# Shaping a minibinder for an NlpC/P60 protein

The target is an NlpC/P60 family protein from Succinivibrionaceae: MWLNHYLLIRHTPNGRKYPFLDCWGLVIEFYRRELGIELDDYTDFSIKDGYEKESERGGFMEVSGSEAEKGDVIAFFRHGQIFHVAVYLGRGEMLHTGLNRHARVEKIKSMQFVESRFYRYRDISLTACPEPQNCPC

The starting design is a 63-residue minibinder: QPLSPEIQAEVDKLIRDAVSGNEANVYQAMDYLYTILLNSGFSEDEALEIVEEFEEEVMRRKQ

Backbone model:
Amino acid sequence: MWLNHYLLIRHTPNGRKYPFLDCWGLVIEFYRRELGIELDDYTDFSIKDGYEKESERGGFMEVSGSEAEKGDVIAFFRHGQIFHVAVYLGRGEMLHTGLNRHARVEKIKSMQFVESRFYRYRDISLTACPEPQNCPC
Amino acid sequence: QPLSPEIQAEVDKLIRDAVSGNEANVYQAMDYLYTILLNSGFSEDEALEIVEEFEEEVMRRKQ
Repeated sequence: MWLNHYLLIRHTPNGRKYPFLDCWGLVIEFYRRELGIELDDYTDFSIKDGYEKESERGGFMEVSGSEAEKGDVIAFFRHGQIFHVAVYLGRGEMLHTGLNRHARVEKIKSMQFVESRFYRYRDISLTACPEPQNCPC
Repeated sequence: QPLSPEIQAEVDKLIRDAVSGNEANVYQAMDYLYTILLNSGFSEDEALEIVEEFEEEVMRRKQ
């Protein structure tokens, strides 16, 4: 089963080498393996980047929750501070990992006291994308 | 190193929320705490130690 690959992930702060990954490392792994997209480490939703626009983050553009689709990134905020990311699986479910937790599928609504926002990958490079325009629809 | 009054107040609020919430809220609070500690200039090792102490305190209060 495709999910078993991710269930072996062990959360590691700043982890970028499977199966030792942090929340962003899991997103990179999902995009590489399931979508065929190579995300750069510095295109993440890292707290270190200090984004000035919430509607655009590292090649991702915000979409409404009603328009969110499987494969979109969910970013979680508390008091306006981004602190966590997940892969949206559709139907209110997410695939994610965090401190002291193995990677898992959970309902987004289990995350209380936080704001969630949805982001869709859009490569805005001027060069032709080698990956097809096969966005999940 | 002692936490600044602002961070200590945030930690106290996080503990209350985590104790009153479900299991997912404990872990999200840990992820958030780690983030704000790094933003405040703590090293990764210092932040992880504080987050571990936070988890222990929350679990103690939930018993």

The target site combines hydrophobic residues (Phe83, Leu99, Met111, Phe113) with arginines (Arg78, Arg101, Arg104). The binder's second helix makes most of the contacts, flanked by the first and third. Every structure and binding outcome here is computed, not measured.

Each mutant is compared with the parent sequence, the best design so far, and its changes are kept only if it improves on it. Changed residues belong to the binder, and the partners they touch belong to the target.

## 1. Asp31→Glu and Glu44→Leu

Asp31 touches target Phe83 and hydrogen-bonds to Leu99's backbone; Glu44, in helix 3, bonds to Asn14. Will these changes strengthen binding?

Prediction: No, it is far weaker. The binder docks differently, with Glu31 against Phe83, Met111 and Phe113, and Leu44 disengaged. The lost hydrogen bonds may have helped orient it.

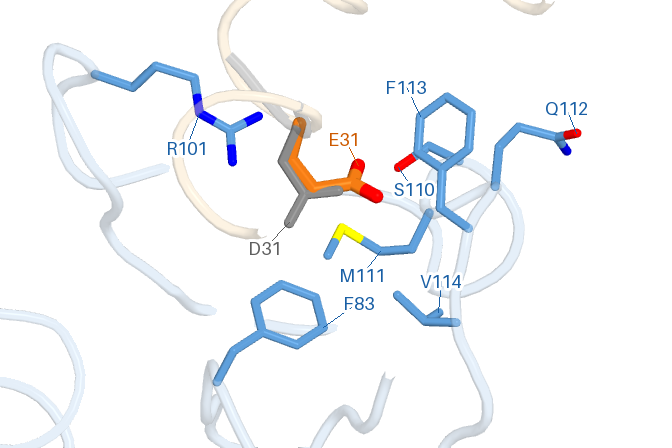
Asp31→Glu superimposed near target Phe83 and Phe113, with the old side chain gray, the new orange and target residues blue. In every panel, a dashed line is a polar contact in that particular model; the description keeps to bonds found in a majority of the models.

## 2. Glu23→Asp and Thr35→Trp

In helix 2, Glu23 grazes target Arg101, while Thr35 rests against Ile47, Gln81 and Phe83. Is the effect on affinity positive, negative or null?

Prediction: Strongly negative. Trp35 also reaches Ser46, Lys48 and Ile82, but binder Asn39 loses its hydrogen bond to Gln81. The large ring may crowd this patch.

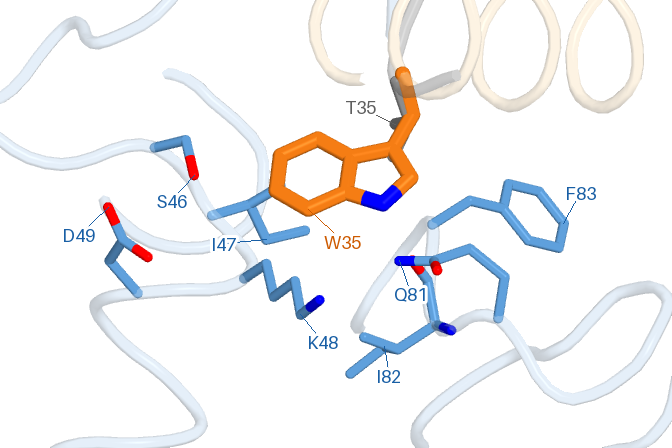
Thr35→Trp beside target Ile47, Gln81 and Phe83.

## 3. Glu10→Tyr and Asn25→Glu

Glu10, in helix 1, hydrogen-bonds to target His79; Asn25, in helix 2, bonds to Gln112's side chain and backbone. How does affinity respond?

Prediction: It decreases sharply. In a new pose, Glu25 pairs with Arg101 and Tyr10 has no lasting partner. Losing the Gln112 bonds may unseat the helix.

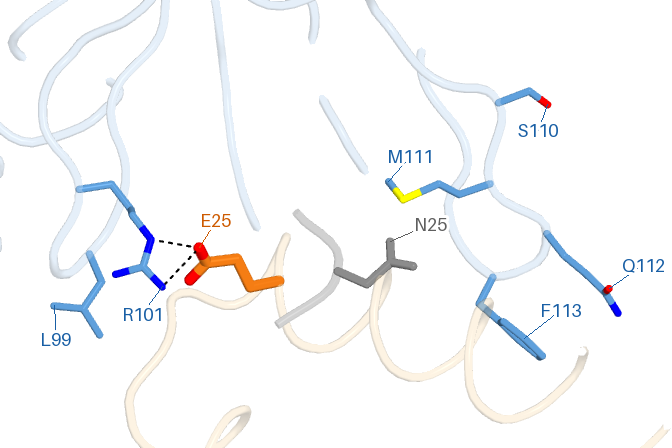
Asn25→Glu with target Arg101 and Gln112.

## 4. Asp31→Ser and Thr35→Ile

Both original residues touch target Phe83, and Asp31 also bonds to Leu99's backbone. Does replacing them sacrifice binding strength?

Prediction: Yes, a great deal. No reliable docking emerges, so contacts cannot explain the loss. Serine may be too short to reach Leu99.

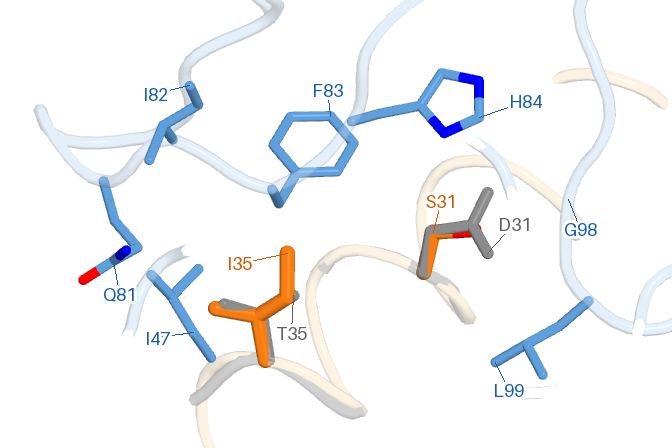
Asp31→Ser and Thr35→Ile overlaid on the parent's pose, near target Phe83 and Leu99.

## 5. Asp17→Gln and Leu48→Val

Asp17, in helix 1, forms a salt bridge with target Arg78; Leu48, in helix 3, touches Pro13. Can this mutant out-bind the parent sequence?

Prediction: No, it falls far short. The binder reorients, bringing Gln17 to Asn100 and Val48 to Phe113. Neutral glutamine cannot form the salt bridge, which may have been an anchor.

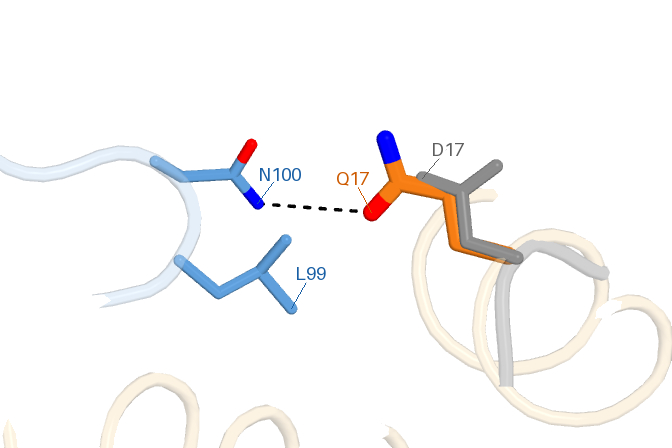
Asp17→Gln superimposed near target Leu99 and Asn100.

## 6. Ala24→Met and Met30→Ala

Along helix 2, Ala24 meets target Ser110 and Met30 meets Asn100. Are these changes deleterious to binding?

Prediction: Yes, severely. The binder's placement becomes uncertain. Crowding at position 24 and lost packing at 30 are both possible causes.

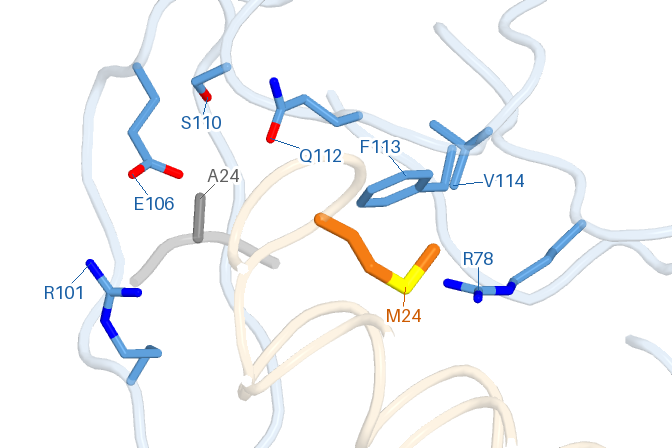
Ala24→Met overlaid on the parent's pose, near target Ser110 and Gln112.

## 7. Leu14→Trp and Thr35→Val

Leu14, in helix 1, lies against target Arg78; Thr35 touches Ile47, Gln81 and Phe83. Will this mutant engage the target more strongly?

Prediction: No, less strongly. Both new residues keep the same partners, so the contacts leave the decline unexplained.

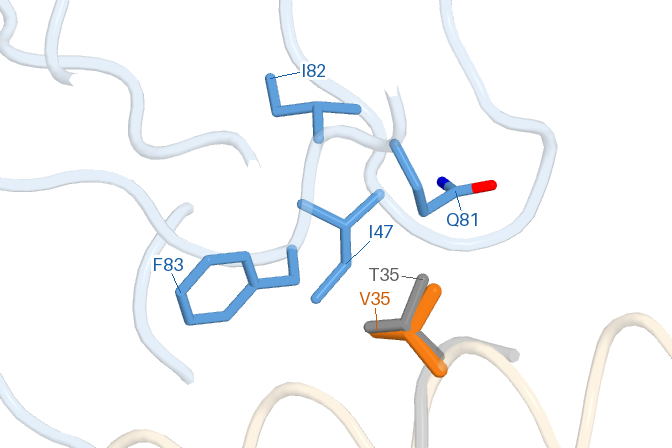
Thr35→Val beside target Ile47, Gln81 and Phe83.

## 8. Asn25→Lys and Tyr32→Arg

Asn25 bonds to target Gln112, and Tyr32, in helix 2, lies across Arg78, Gln81 and Phe83. Is the effect on affinity positive, negative or null?

Prediction: Strongly negative. The binder finds no dependable pose. Added positive charge probably suits this arginine-rich site poorly, and the lost amide and ring may matter too.

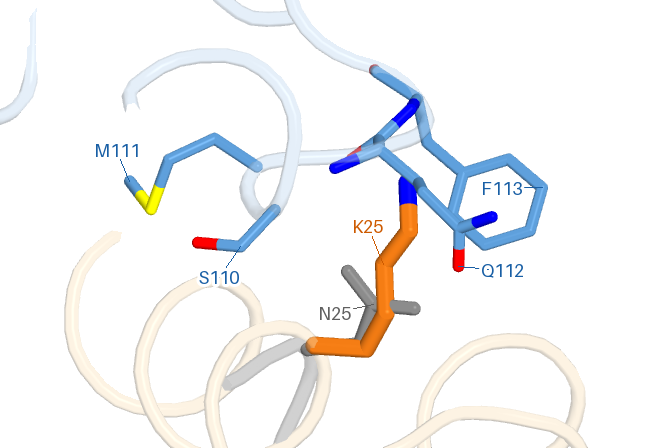
Asn25→Lys overlaid on the parent's pose, near target Gln112 and Phe113.

## 9. Tyr27→Glu and Leu38→Phe

In helix 2, Tyr27 leans on target Arg101 and Leu38 just brushes Ile47. What happens to affinity?

Prediction: It decreases. Glu27 forms salt bridges with Arg101 and Arg104 but sits near target Glu106, while Phe38 makes only glancing contact. Repulsion from Glu106, plus hydrogen bonds lost at binder Asn39 and Glu44, may outweigh the new bridges.

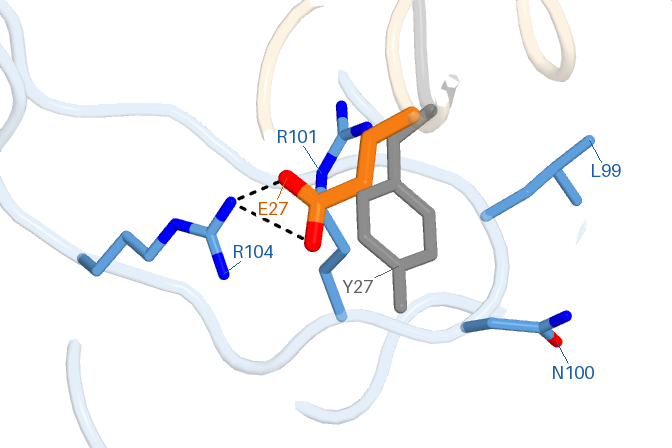
Tyr27→Glu with target Arg101 and Arg104.

## 10. Glu10→Tyr and Tyr32→Leu

Glu10 bonds to target His79, and Tyr32 covers Arg78, Gln81 and Phe83. Do these changes sacrifice binding strength?

Prediction: Yes, heavily. The binder settles differently, with neither new residue steadily engaged. Leucine may be a poor substitute for a broad ring, though Glu10→Tyr also features in mutant 3's decline.

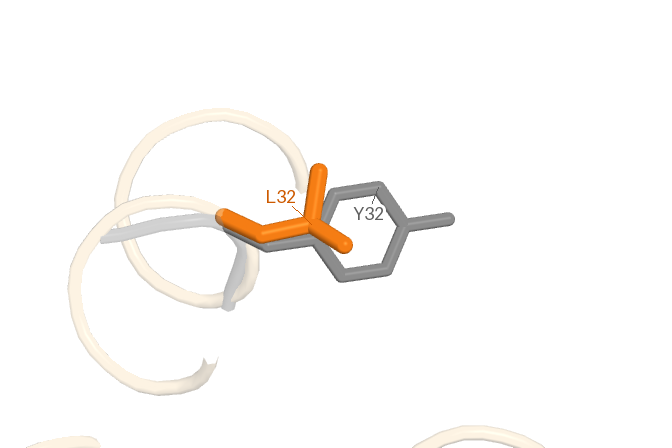
Tyr32→Leu, with the two binders superimposed.

## 11. Glu10→Asn and Asp31→Glu

Glu10 hydrogen-bonds to target His79, and Asp31 to Leu99's backbone. Can this mutant out-bind the parent sequence?

Prediction: No, it falls far short. Without a trustworthy pose, the cause stays unclear, though either hydrogen bond could be disturbed.

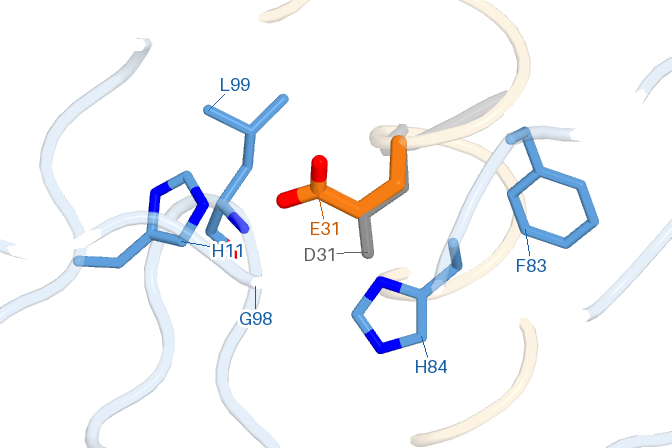
Asp31→Glu overlaid on the parent's pose, near target Phe83, His84 and Leu99.

## 12. Lys13→Glu and Ala29→Met

Neither Lys13 in helix 1 nor Ala29 in helix 2 touches the target consistently. Is changing them deleterious to binding?

Prediction: No, it is advantageous. Glu13 forms a salt bridge with target Arg78 and takes over the His79 hydrogen bond from binder Glu10, while Met29 settles against Arg78. Binder Asn22 gains bonds to Gln112 as binder Asn25 loses one. Surrounding Arg78 with opposite charge and nonpolar packing plausibly explains the gain. Both changes carry forward.

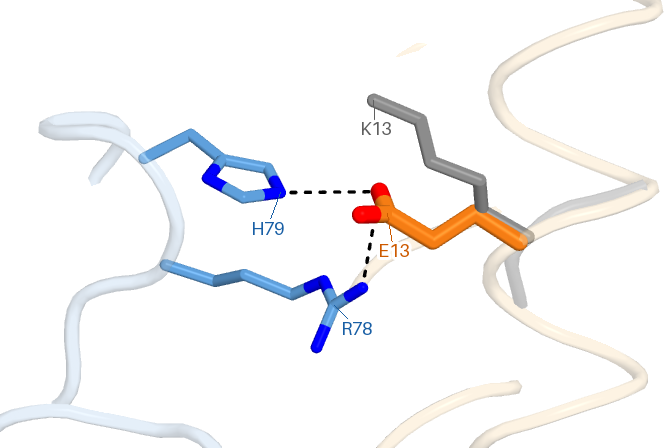
Lys13→Glu with target Arg78 and His79.

## 13. Glu23→Asp and Thr35→Val

In the new parent sequence, Glu23 has no steady partner and Thr35 touches target Gln81 and Phe83. Will these changes strengthen binding?

Prediction: Yes, it is stronger. The contacts are unchanged and offer no explanation. Valine, similar in size to threonine but nonpolar, may suit Phe83. If so, Leu14→Trp could account for mutant 7's decline, though no mutant isolates either change. Asp23 and Val35 carry forward.

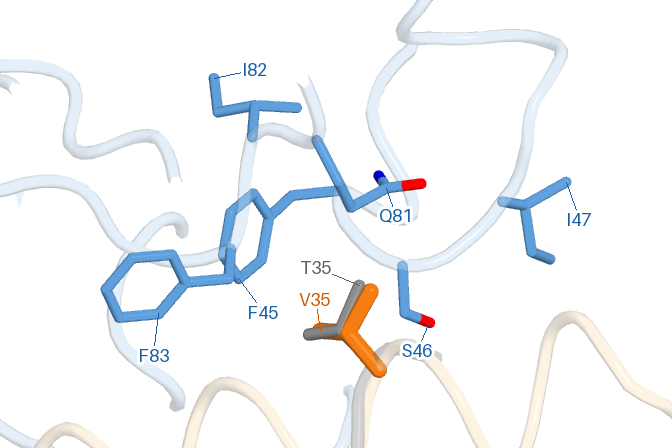
Thr35→Val beside target Gln81 and Phe83.

## 14. Asn22→Gln and Asp31→Phe

Asn22, in a loop, hydrogen-bonds to target Ser110 and Gln112; Asp31 bonds to Leu99's backbone. Is the effect on affinity positive, negative or null?

Prediction: Strongly negative. Phe31 nestles among Phe76, Phe83, His84, Met94, His96 and Met111, but the binder shifts, Gln22 disengages, and contacts with target Pro13, Asn14 and Asn100 are lost. Accommodating the ring may cost more than it gains.

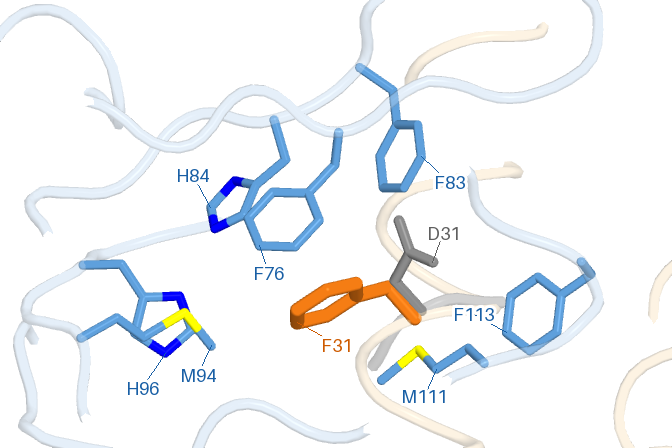
Asp31→Phe superimposed near target Phe76, Phe83 and His96.

## 15. Glu10→Arg and Asn39→Ser

Glu10 now only skims target His79; Asn39, in helix 2, hydrogen-bonds to Gln81. How does affinity respond?

Prediction: It decreases sharply. Arg10 finds no stable partner, Ser39 merely grazes Lys48, and binder Glu13 loses its His79 bond. Serine's short reach and added positive charge on the helix facing Arg78 could both contribute.

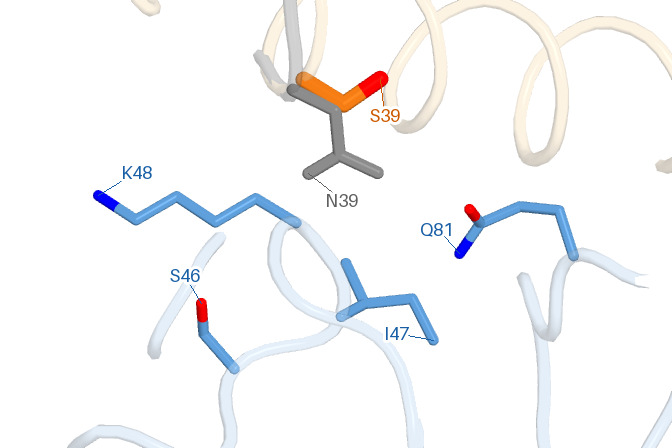
Asn39→Ser with target Lys48 and Gln81.

## 16. Asp17→Trp and Asn39→Ile

Asp17 pairs with target Arg78 and touches Phe113; Asn39 bonds to Gln81. Do these changes sacrifice binding strength?

Prediction: Yes, strength is lost. Trp17 still touches Phe113 and Ile39 touches Gln81, but their predecessors' polar bonds are gone. Binder Glu10 picks up a salt bridge to Arg78, apparently too little to compensate.

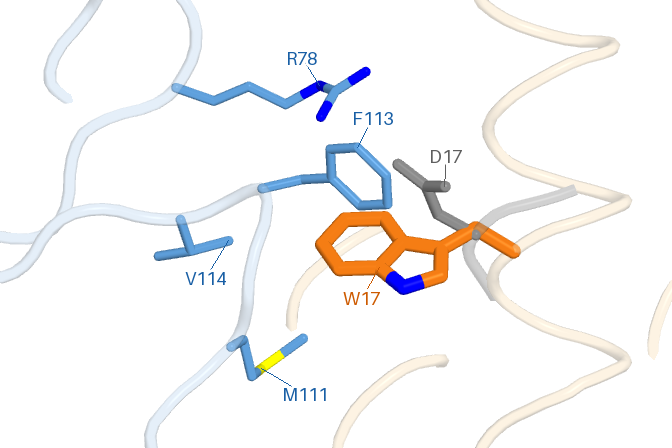
Asp17→Trp with target Arg78 and Phe113.

## 17. Met30→Glu and Asp31→Glu

Met30 rests on target Asn100; Asp31 touches Phe83 and bonds to Leu99's backbone. Can this mutant out-bind the parent sequence?

Prediction: No, it roughly ties. Glu31 keeps the Leu99 bond and adds one to His84, while Glu30 bonds to Asn100 in place of binder Glu55. Gains and losses seem to balance. Glutamate can apparently fit at 31, so mutants 1 and 11 may reflect their other changes or their earlier parent.

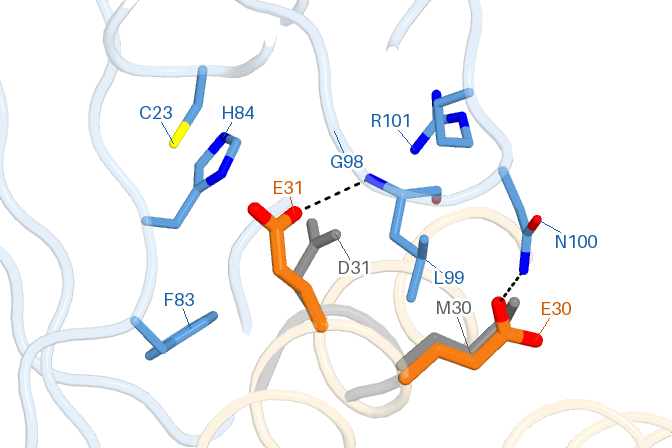
Met30→Glu and Asp31→Glu with target His84, Leu99 and Asn100.

## 18. Glu13→Gln and Tyr27→Phe

Glu13 engages target Arg78 and His79; Tyr27 lies against Asn100 and Arg101. Are these changes deleterious to binding?

Prediction: Yes, they are. Phe27 keeps the same partners, but Gln13 hardly reaches Arg78. The lost salt bridge and hydrogen bond are the likelier cause.

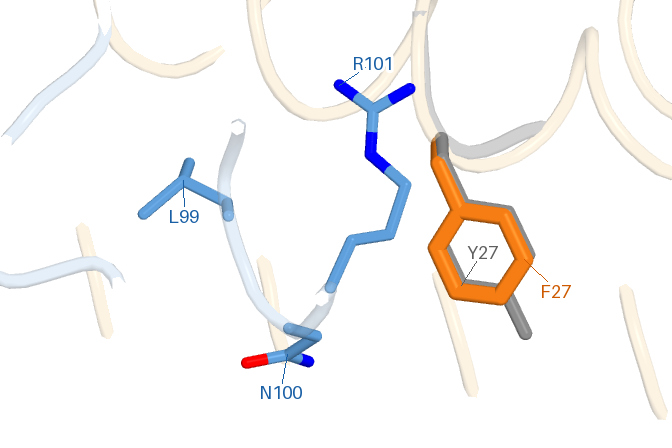
Tyr27→Phe with target Asn100 and Arg101.

## 19. Tyr27→Met and Gln28→Ala

Tyr27 touches target Asn100 and Arg101, and its neighbor Gln28 touches Met111. Will this mutant engage the target more strongly?

Prediction: Yes, more strongly. Met27 meets His96, Gly98 and Arg101, and Ala28 fits against Phe83 and Met111. Binder Asp23 gains salt bridges to Arg101 and Arg104, although binder Asn22 lets go of Gln112. Slimmer side chains may let helix 2 seat more snugly. Both changes carry forward.

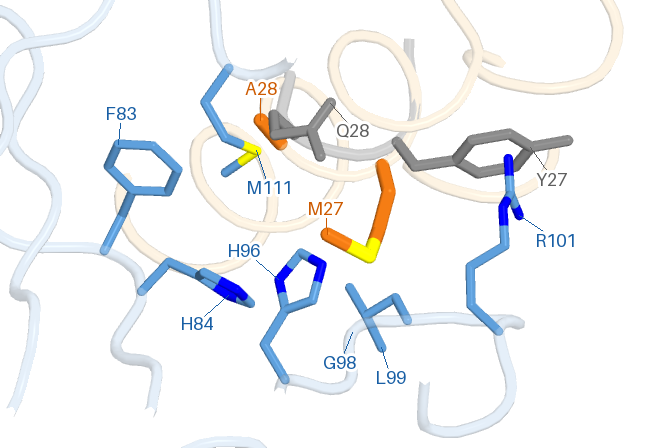
Tyr27→Met and Gln28→Ala with target Phe83, His96, Arg101 and Met111.

## What this target wants

Mutant 19 is the best design, predicted to bind far better than the start. It carries Lys13→Glu, Glu23→Asp, Tyr27→Met, Gln28→Ala, Ala29→Met and Thr35→Val.

Its sequence is: QPLSPEIQAEVDELIRDAVSGNDANVMAMMDYLYVILLNSGFSEDEALEIVEEFEEEVMRRKQ

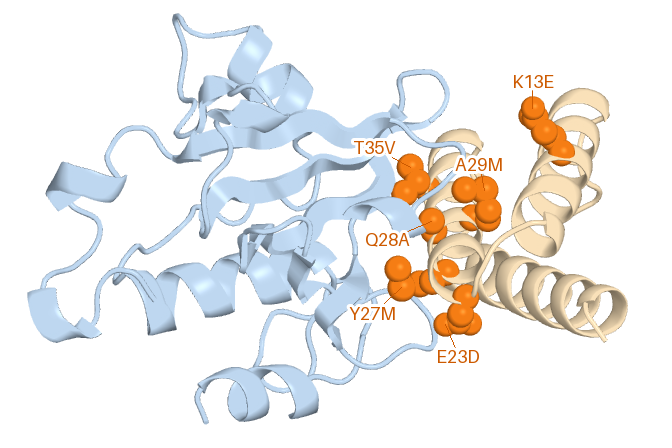
The final complex, with the target pale blue, the binder pale orange and changed side chains as orange spheres.

The predictions favor acids facing the target's arginines: binder Glu13 and Asp17 at Arg78, and Asp23 at Arg101 and Arg104. Binder Leu14, Met29 and Tyr32 add packing around Arg78. Along helix 2, modest nonpolar side chains fare well, with Ala28 and Val35 against target Phe83 and flexible Met27 beside His96.

They also favor keeping the binder's polar anchors: Asn25 to target Gln112, an acid at 31 to His84 and Leu99's backbone, Asn39 to Gln81, and Glu44 to Asn14. They disfavor added positive charge at binder positions 10, 25 and 32, and large aromatic rings at 14, 17, 31 and 35, even where a ring adds contacts. Because the changes come in pairs, each single-position preference remains an inference.